Scientist: The starting design is a nanobody against a DUF3316 domain-containing protein from Vibrio, with each chain numbered sequentially, not by an antibody scheme.

Target: MKKVTTTLLASAGLIFASTSWAALQTPPPNYTFTTKHYSKTTELYGSQQAAYDAGVVLLANLQAASPQELKAKFNVIAYDPTETNSIELKDGAEISTKVIIDEQGDTRYQGVVKVGYQYLKRDENS

Nanobody: QVQLQESGGGLVQAGGSLRLSCAKSGRPLFLITMGWFRQAPGKEREFVAAIHLLTGTTNYADSVKGRFTILRDKGMNTAYLQMNSLEPEDTAVYYCAALVFSDSDYSEYDFWGQGTQVTVSS

Here is the predicted structure of the unmutated complex.
Amino acid sequence: MKKVTTTLLASAGLIFASTSWAALQTPPPNYTFTTKHYSKTTELYGSQQAAYDAGVVLLANLQAASPQELKAKFNVIAYDPTETNSIELKDGAEISTKVIIDEQGDTRYQGVVKVGYQYLKRDENS
Amino acid sequence: QVQLQESGGGLVQAGGSLRLSCAKSGRPLFLITMGWFRQAPGKEREFVAAIHLLTGTTNYADSVKGRFTILRDKGMNTAYLQMNSLEPEDTAVYYCAALVFSDSDYSEYDFWGQGTQVTVSS
């Protein structure tokens, strides 16, 4: 019995659930794929929902960022255009919130965005 | 690219007032913070004021507290800097800036306007 695959189209403010790519990727000669992770926090908010929403905004902006903007924000050291232009976010970013008790004893909330990213790094052998 | 355009600069006598505007256009990124900076001839660019667009929280440089007010448009595409009790020392090019890729790093704004001249005569 064959499985039925359903593809959902995103509307404004919704994110696709997409199939994973299982394609083999071969880097160009003298380059290696590098994967890293990055975590960003929001400011403090008075509610968990506001902190989560701030995280959603931050993630949406990062997903729309250019490779040059990602290079700057992630502090990627890239010397040639192949390295810079390859910078991209990986699927599976996570948004969470954490509870913080401030100096006055009041409850505050902070959004946490965790992203993976990948880029080509030129091999350096001598 | 996000584009920020300042307006409202000009020449004013000491003690006078001006209102600067900064309008965002271009890419549909969500602005998190908008700020104002200024640079006088021969000096480094300095922070003036910022407003967090999601919370409305404001921050001011000590040199402008009580004289300047930063405001936001409810559409979140425009910020204003109301400048009262202007002094000759306020003479500078004023720049609008926006923070987009961070919610907590006020030191590294992502986009900058071209600047508008403010001149305060004595």
């Amino acid at each position: 019995m064959k499985k039925v695959t359903t593809t959902l189209l995103a509307s404004a403010g919704l994110i696709f659930a997409s199939t994973s790519w299982a394609a083999l990727q071969t880097p160009p000669p003298n380059y290696t794929f590098t994967t890293k992770h990055y975590s960003k926090t929001t400011e403090l908010y008075g509610s968990q929902q506001a902190a989560y929403d701030a995280g959603v905004v931050l993630l949406a902006n990062l997903q729309a960022a250019s490779p040059q903007e990602l290079k700057a924000k992630f502090n990627v050291i890239a010397y040639d255009p192949t390295e810079t232009n390859s910078i991209e976010l990986k699927d599976g970013a996570e948004i969470s919130t954490k509870v913080i008790i401030d100096e006055q004893g009041d409850t505050r909330y902070q959004g946490v965005v965790k992203v993976g990213y990948q880029y080509l790094k030129r091999d350096e052998n001598s | 690219q996000v584009q920020l355009q300042e307006s409202g600069g000009g020449l004013v006598q000491a003690g006078g007032s001006l209102r600067l505007s900064c309008a965002k256009s271009g890419r549909p990124l969500f602005l998190i913070t908008m700020g104002w900076f200024r640079q006088a001839p021969g000096k480094e660019r300095e922070f003036v004021a910022a407003i967090h667009l999601l919370t409305g929280t404001t921050n001011y440089a000590d040199s402008v507290k009580g004289r300047f007010t930063i405001l936001r448009d409810k559409g979140m595409n425009t910020a204003y800097l109301q400048m009262n009790s202007l002094e000759p020392e306020d003479t500078a090019v004023y720049y609008c800036a926006a923070l987009v890729f961070s919610d907590s790093d006020y030191s590294e704004y992502d986009f900058w306007g071209q600047g508008t001249q403010v001149t305060v005569s004595s």

How does it sit?

Colleague: The nanobody's CDR1 lies along a target helix: L29, F30 and I32 cover V57 and N61, while R27 pairs with E69. In CDR2, H52 and T55 meet the target's Y45, and L54 meets A54. CDR3 sets F101 against the target's N61, L62, A65, E69 and K73, pairs D110 with K73, and reaches T41 to Y45 through D103, S104 and Y106. All structures and outcomes here are computed, with no experimental confirmation.

Scientist: What do S102D, D103Y and D110L in CDR3 do?

Colleague: The variant ranks far lower than the start, with no reliable pose. D103 hydrogen-bonded to the target's Y45 and E43 backbone, and leucine cannot replace D110's salt bridge to K73. Either change could matter.

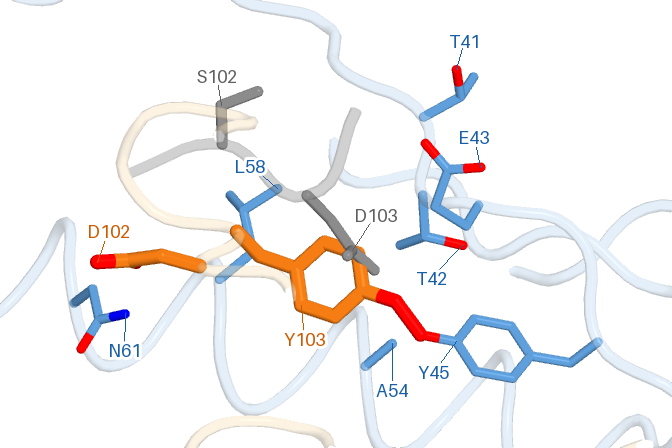
D103Y and S102D near the target's T42, E43 and Y45, with old side chains gray, new ones orange and target residues blue. Each close-up shows one of several predicted models, with close polar atoms joined by dashes; the description keeps to bonds found in a majority of the models.

Scientist: And I32T, F101E and E108D?

Colleague: They make a much poorer predicted binder, with no dependable placement. Glutamate replaces the broadly packed F101 ring with a charge near the target's E69, and threonine offers V57 less hydrophobic surface.

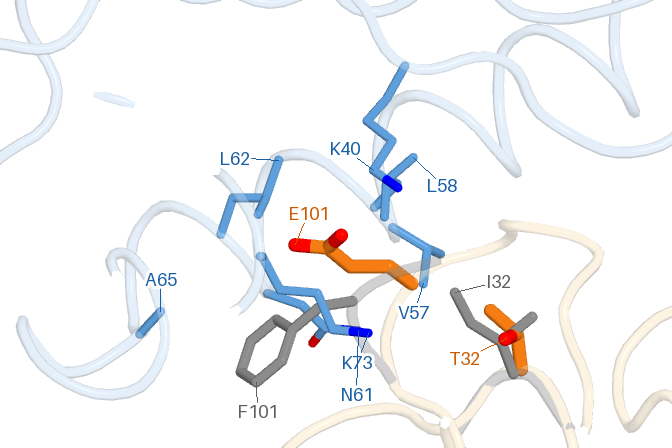
F101E and I32T overlaid on the starting pose, near target V57, N61 and L62.

Scientist: What about R27P, S102W, D103L and D110L?

Colleague: That set is predicted to be strongly deleterious, and the pose is uncertain. Losing the side chains that paired with the target's E69 and K73 may contribute.

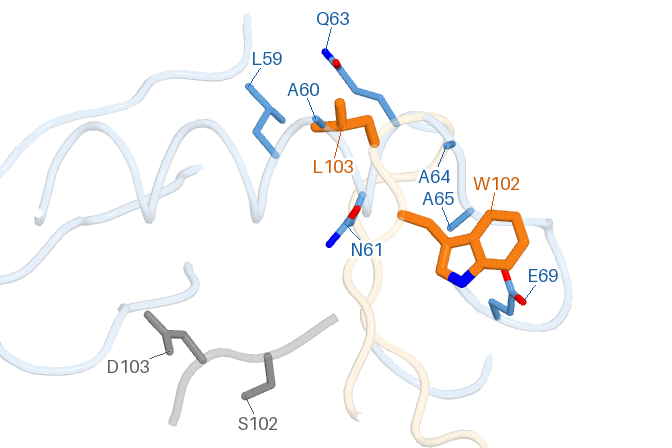
D103L and S102W overlaid on the starting pose, with target N61, A64 and A65.

Scientist: R27E, S102G and Y106F?

Colleague: The variant ranks much lower and has no trustworthy pose. Possible causes include a like charge facing the target's E69, a more flexible CDR3, and losing Y106's hydroxyl beside E43.

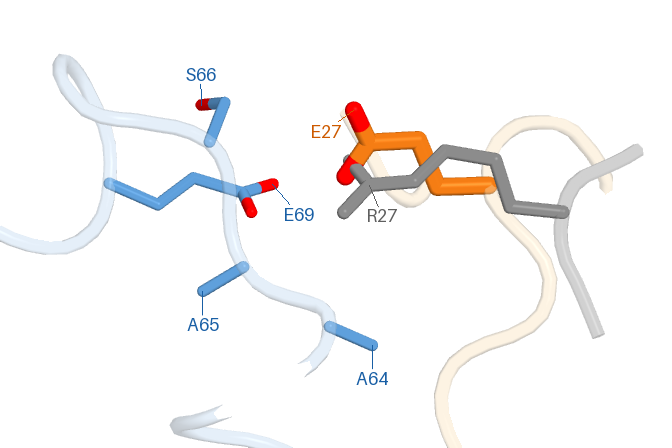
R27E with target A64, A65, S66 and E69.

Scientist: How about F101Q, S102N, Y106F and E108M, all in CDR3?

Colleague: It is a far poorer predicted binder, without a settled pose. S102 and E108 only grazed the target, so I suspect the lost F101 ring, though nothing isolates it.

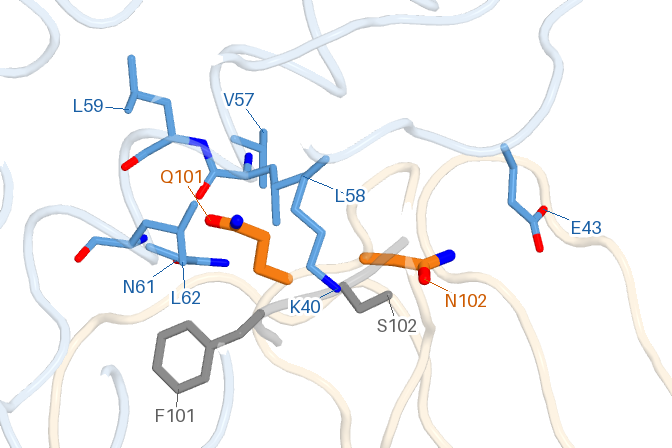
F101Q and S102N overlaid on the starting pose, near target L58, N61 and L62.

Scientist: Suppose we combine I32V, T55H, F101T and Y106N?

Colleague: The ranking falls sharply, and placement is unreliable. Smaller side chains at 32, 101 and 106 would presumably cover less of the target's V57, L62 and E43.

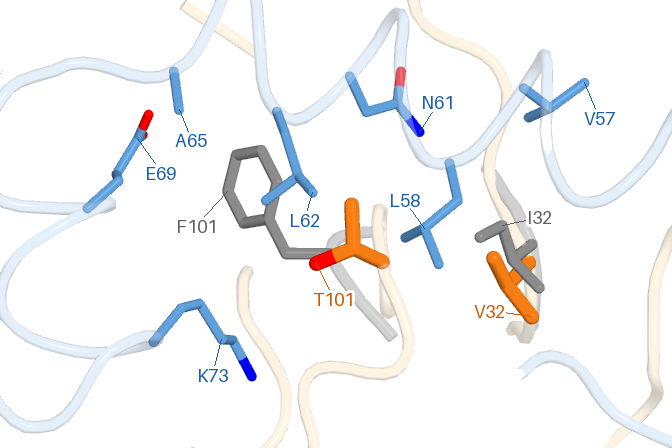
F101T and I32V overlaid on the starting pose, near target V57, L62 and K73.

Scientist: S102F, Y106K and D110T?

Colleague: Together they are predicted to be highly deleterious, leaving no credible pose. Lysine could in principle pair with the target's E43, but phenylalanine may crowd position 102, and threonine gives K73 no countercharge.

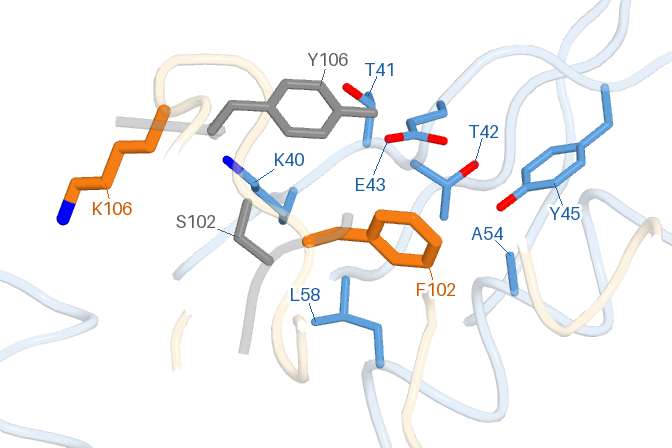
S102F and Y106K near target K40, E43 and L58.

Scientist: What happens with R27I, F30L, S104T and D110Q?

Colleague: This variant ranks far lower, and its position is unresolved. The salt bridges to the target's E69 and K73 are no longer possible, which may matter more than the milder changes at 30 and 104.

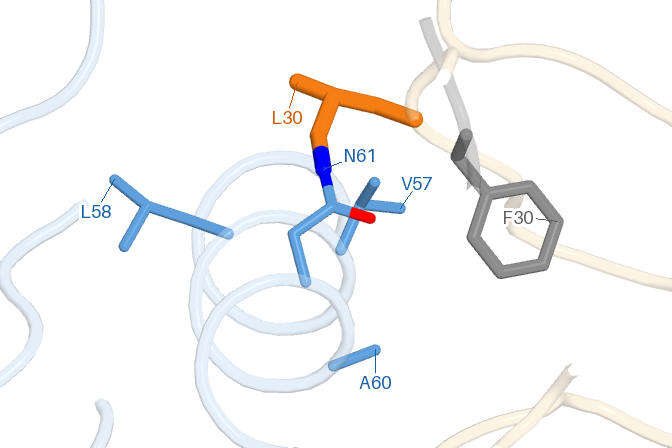
F30L with target V57, L58, A60 and N61.

Scientist: And T55D, S104D, D110N and F111Q?

Colleague: They give a much poorer predicted binder with no firm pose. New acids at positions that touched the target's Y45 and E43 could be repelled by E43, and D110's charge is gone.

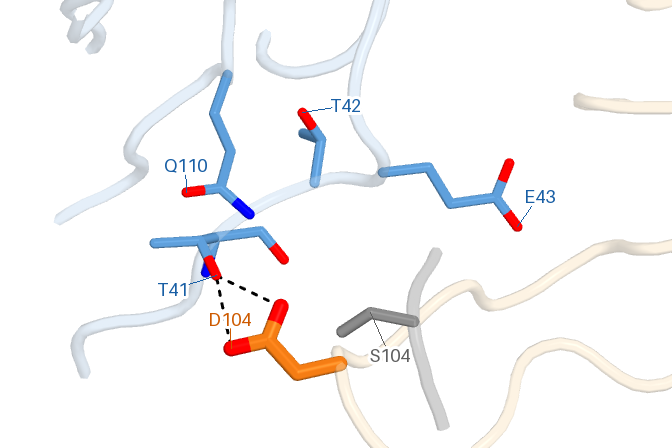
S104D with target T41, T42 and E43.

Scientist: What about I32L in CDR1 and H52L in CDR2?

Colleague: The pair ranks far higher and becomes the current lead. L32 keeps the target's V57 and adds L58. L52 gives up histidine's hydrogen bond to Y45 but packs against both Y45 and E43. L54 also gains D53, while F30 and V100 lose some packing. Better nonpolar fit is a plausible reason, though the credit is shared.

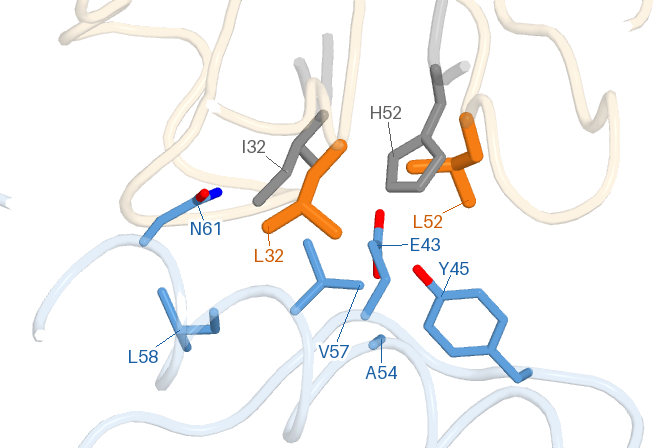
I32L and H52L with target E43, Y45, V57 and L58.

Scientist: On that lead, L29Q, L32K, L54Y and F101Y?

Colleague: The combination is predicted to be strongly deleterious, with no reliable pose. All four add polar groups at packing positions, and lysine seems especially ill suited to the target's V57 and L58.

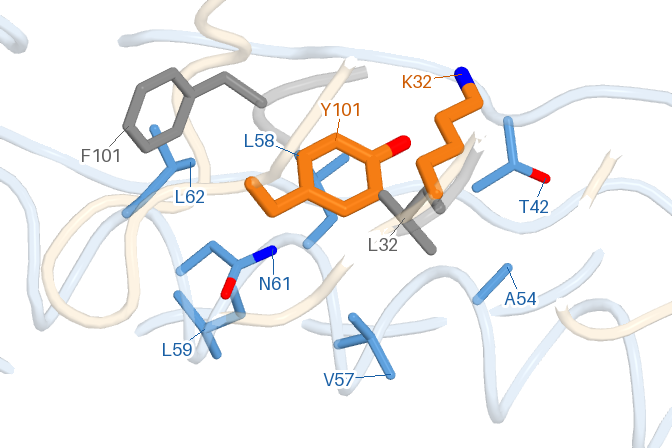
F101Y and L32K overlaid on the lead's pose, near target V57, L58 and L62.

Scientist: F101N with S102G?

Colleague: That is a far poorer predicted binder, and its pose is uncertain. Asparagine probably cannot cover the target from L62 to K73 as the ring did, and glycine may loosen the loop.

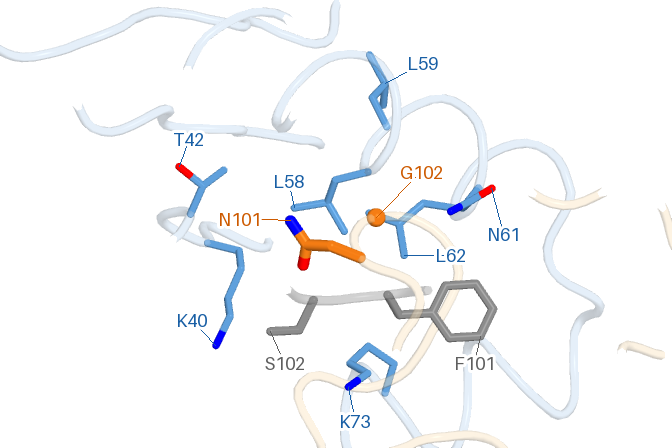
F101N and S102G overlaid on the lead's pose, near target N61, L62 and K73.

Scientist: How do F30L in CDR1, and L53W and T55V in CDR2, fare?

Colleague: They rank higher, and this variant is now the current lead. L30 restores packing on the target's V57 and keeps the backbone hydrogen bond to N61. V55 stays on Y45, W53 makes no lasting contact, and L54 adds V57. That extra packing may outweigh losing S104's contact with E43 and D105's salt bridge to K40. F30L was also in a lower-ranked variant, so context matters.

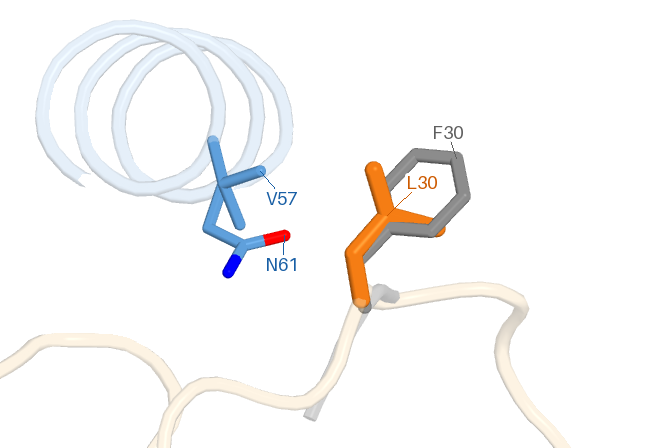
F30L with target V57 and N61.

Scientist: What of L30V, L32I, L52S and Y106E?

Colleague: The variant ranks much lower than the current lead. V30 keeps its contacts, but I32 loses the target's A54, L54 loses D53, and S52 only brushes Y45 where leucine covered Y45 and E43. Position 106 has no stable contact before or after. Thinner packing is the likely cost.

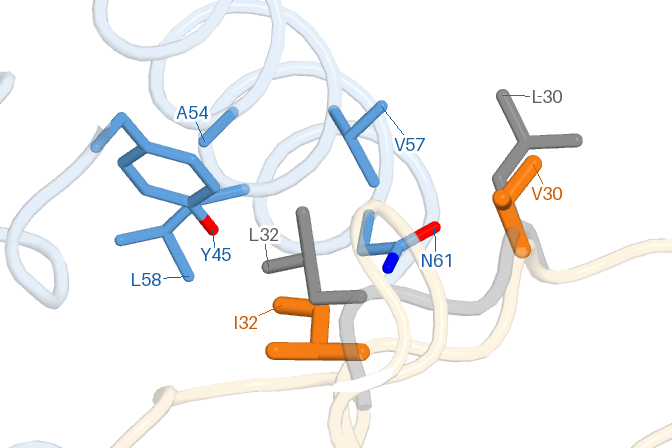
L32I and L30V with target A54, V57, L58 and N61.

Scientist: L32A, L54Y, L99K and D110E?

Colleague: These are predicted to be very deleterious, with no dependable pose. Alanine is probably too short to span the target's A54, V57 and L58, and tyrosine may crowd the same helix. Keeping an acid at 110 does not rescue the set.

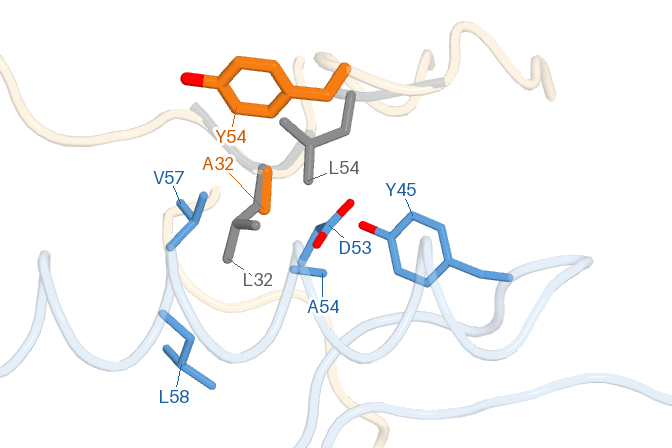
L54Y and L32A overlaid on the lead's pose, near target D53, A54 and V57.

Scientist: And L52W, S102N, D103A and Y106V?

Colleague: It is a poorer predicted binder. W52 keeps its packing and adds a hydrogen bond to the target's E43, and N102 meets T42. But in the current lead D103 has a salt bridge to K40 and a backbone hydrogen bond to T41, and A103 makes neither. Those losses may outweigh the gains.

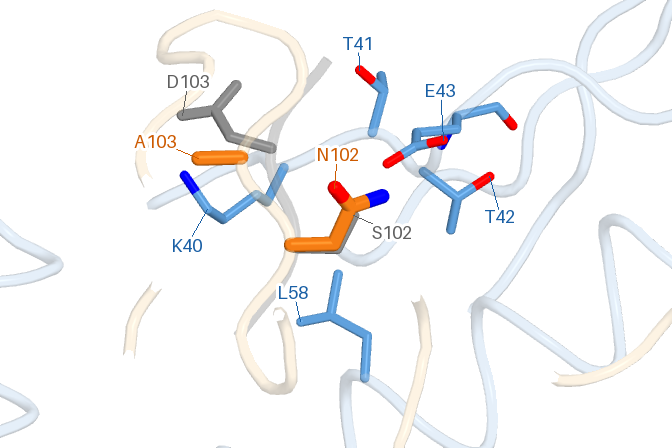
S102N and D103A with target K40, T41, T42 and E43.

Scientist: What do R27T, L99V, S104N and F111Y do?

Colleague: They are predicted to be about neutral, so the current lead stays. T27 loses the target's A64 and E69, V99 loses E43, and position 104 remains marginal. Y111 gains a hydrogen bond to E69 and L29 reaches A64, perhaps compensating. R27 therefore looks replaceable in this setting.

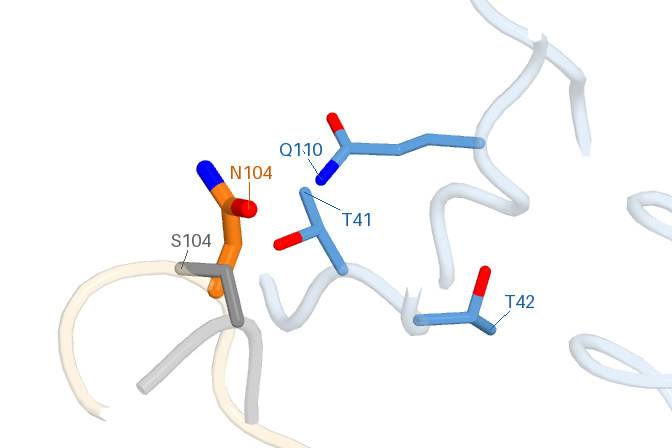
S104N with target T41, T42 and Q110.

Scientist: How about T57S in CDR2, with L99D, D103K and S107D in CDR3?

Colleague: That variant is a better predicted binder and becomes the current lead. K103 trades aspartate's links to the target's K40 and T41 for a salt bridge to E43, and S102 now packs against K40. Positions 57 and 107 stay out of steady contact. D99 replaces packing on E43 with a nearby like charge, so the contacts explain the gain only partly.

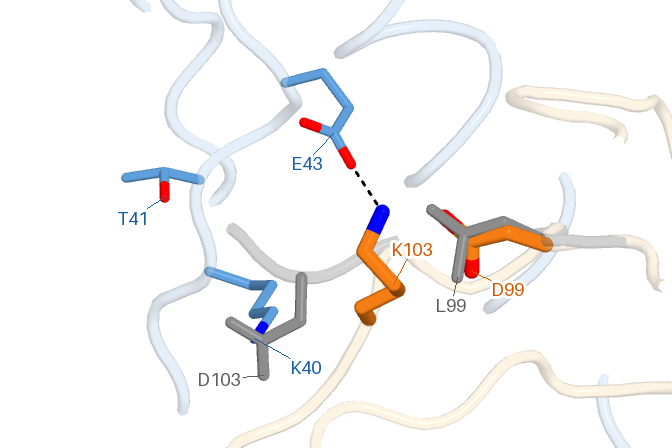
D103K and L99D with target K40, T41 and E43.

Scientist: Which design is best overall?

Colleague: That one, which ranks far above the start and has a confidently predicted interface. It carries F30L, I32L, H52L, L53W, T55V, T57S, L99D, D103K and S107D.

Final nanobody: QVQLQESGGGLVQAGGSLRLSCAKSGRPLLLLTMGWFRQAPGKEREFVAAILWLVGSTNYADSVKGRFTILRDKGMNTAYLQMNSLEPEDTAVYYCAADVFSKSDYDEYDFWGQGTQVTVSS

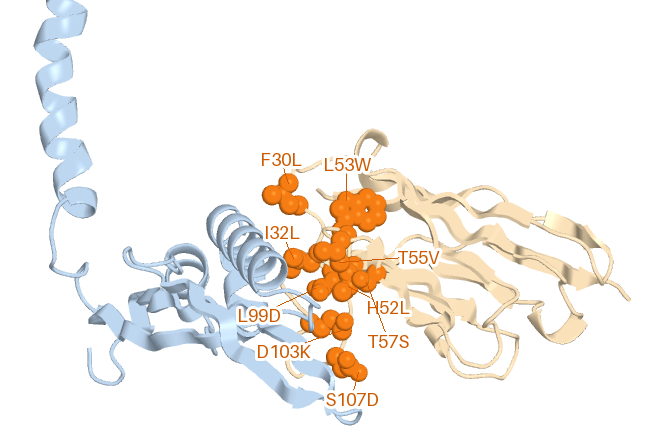
The whole final complex, with the target pale blue, the nanobody pale orange and the changed side chains as orange spheres.

Scientist: So what does this target want from a binder?

Colleague: The predictions favor leucines at binder positions 30, 32 and 54 against the target's A54, V57 and L58, with nonpolar L52 and V55 on Y45. Around the target's N61, they retain L29's packing and backbone hydrogen bonds from 30 and 100. They also favor F101 across L62 and its neighbors, D110 opposite K73, and a serine at 102. Position 103 does well with a charged partner, most favorably lysine facing E43 in the final combination.

Avoid shrinking the leucines at 32 and 52, putting charge into the hydrophobic patch, or replacing F101, S102 or D110, since every variant that did so ranks lower. The mutations always come in groups, however, so each single-position preference remains an inference.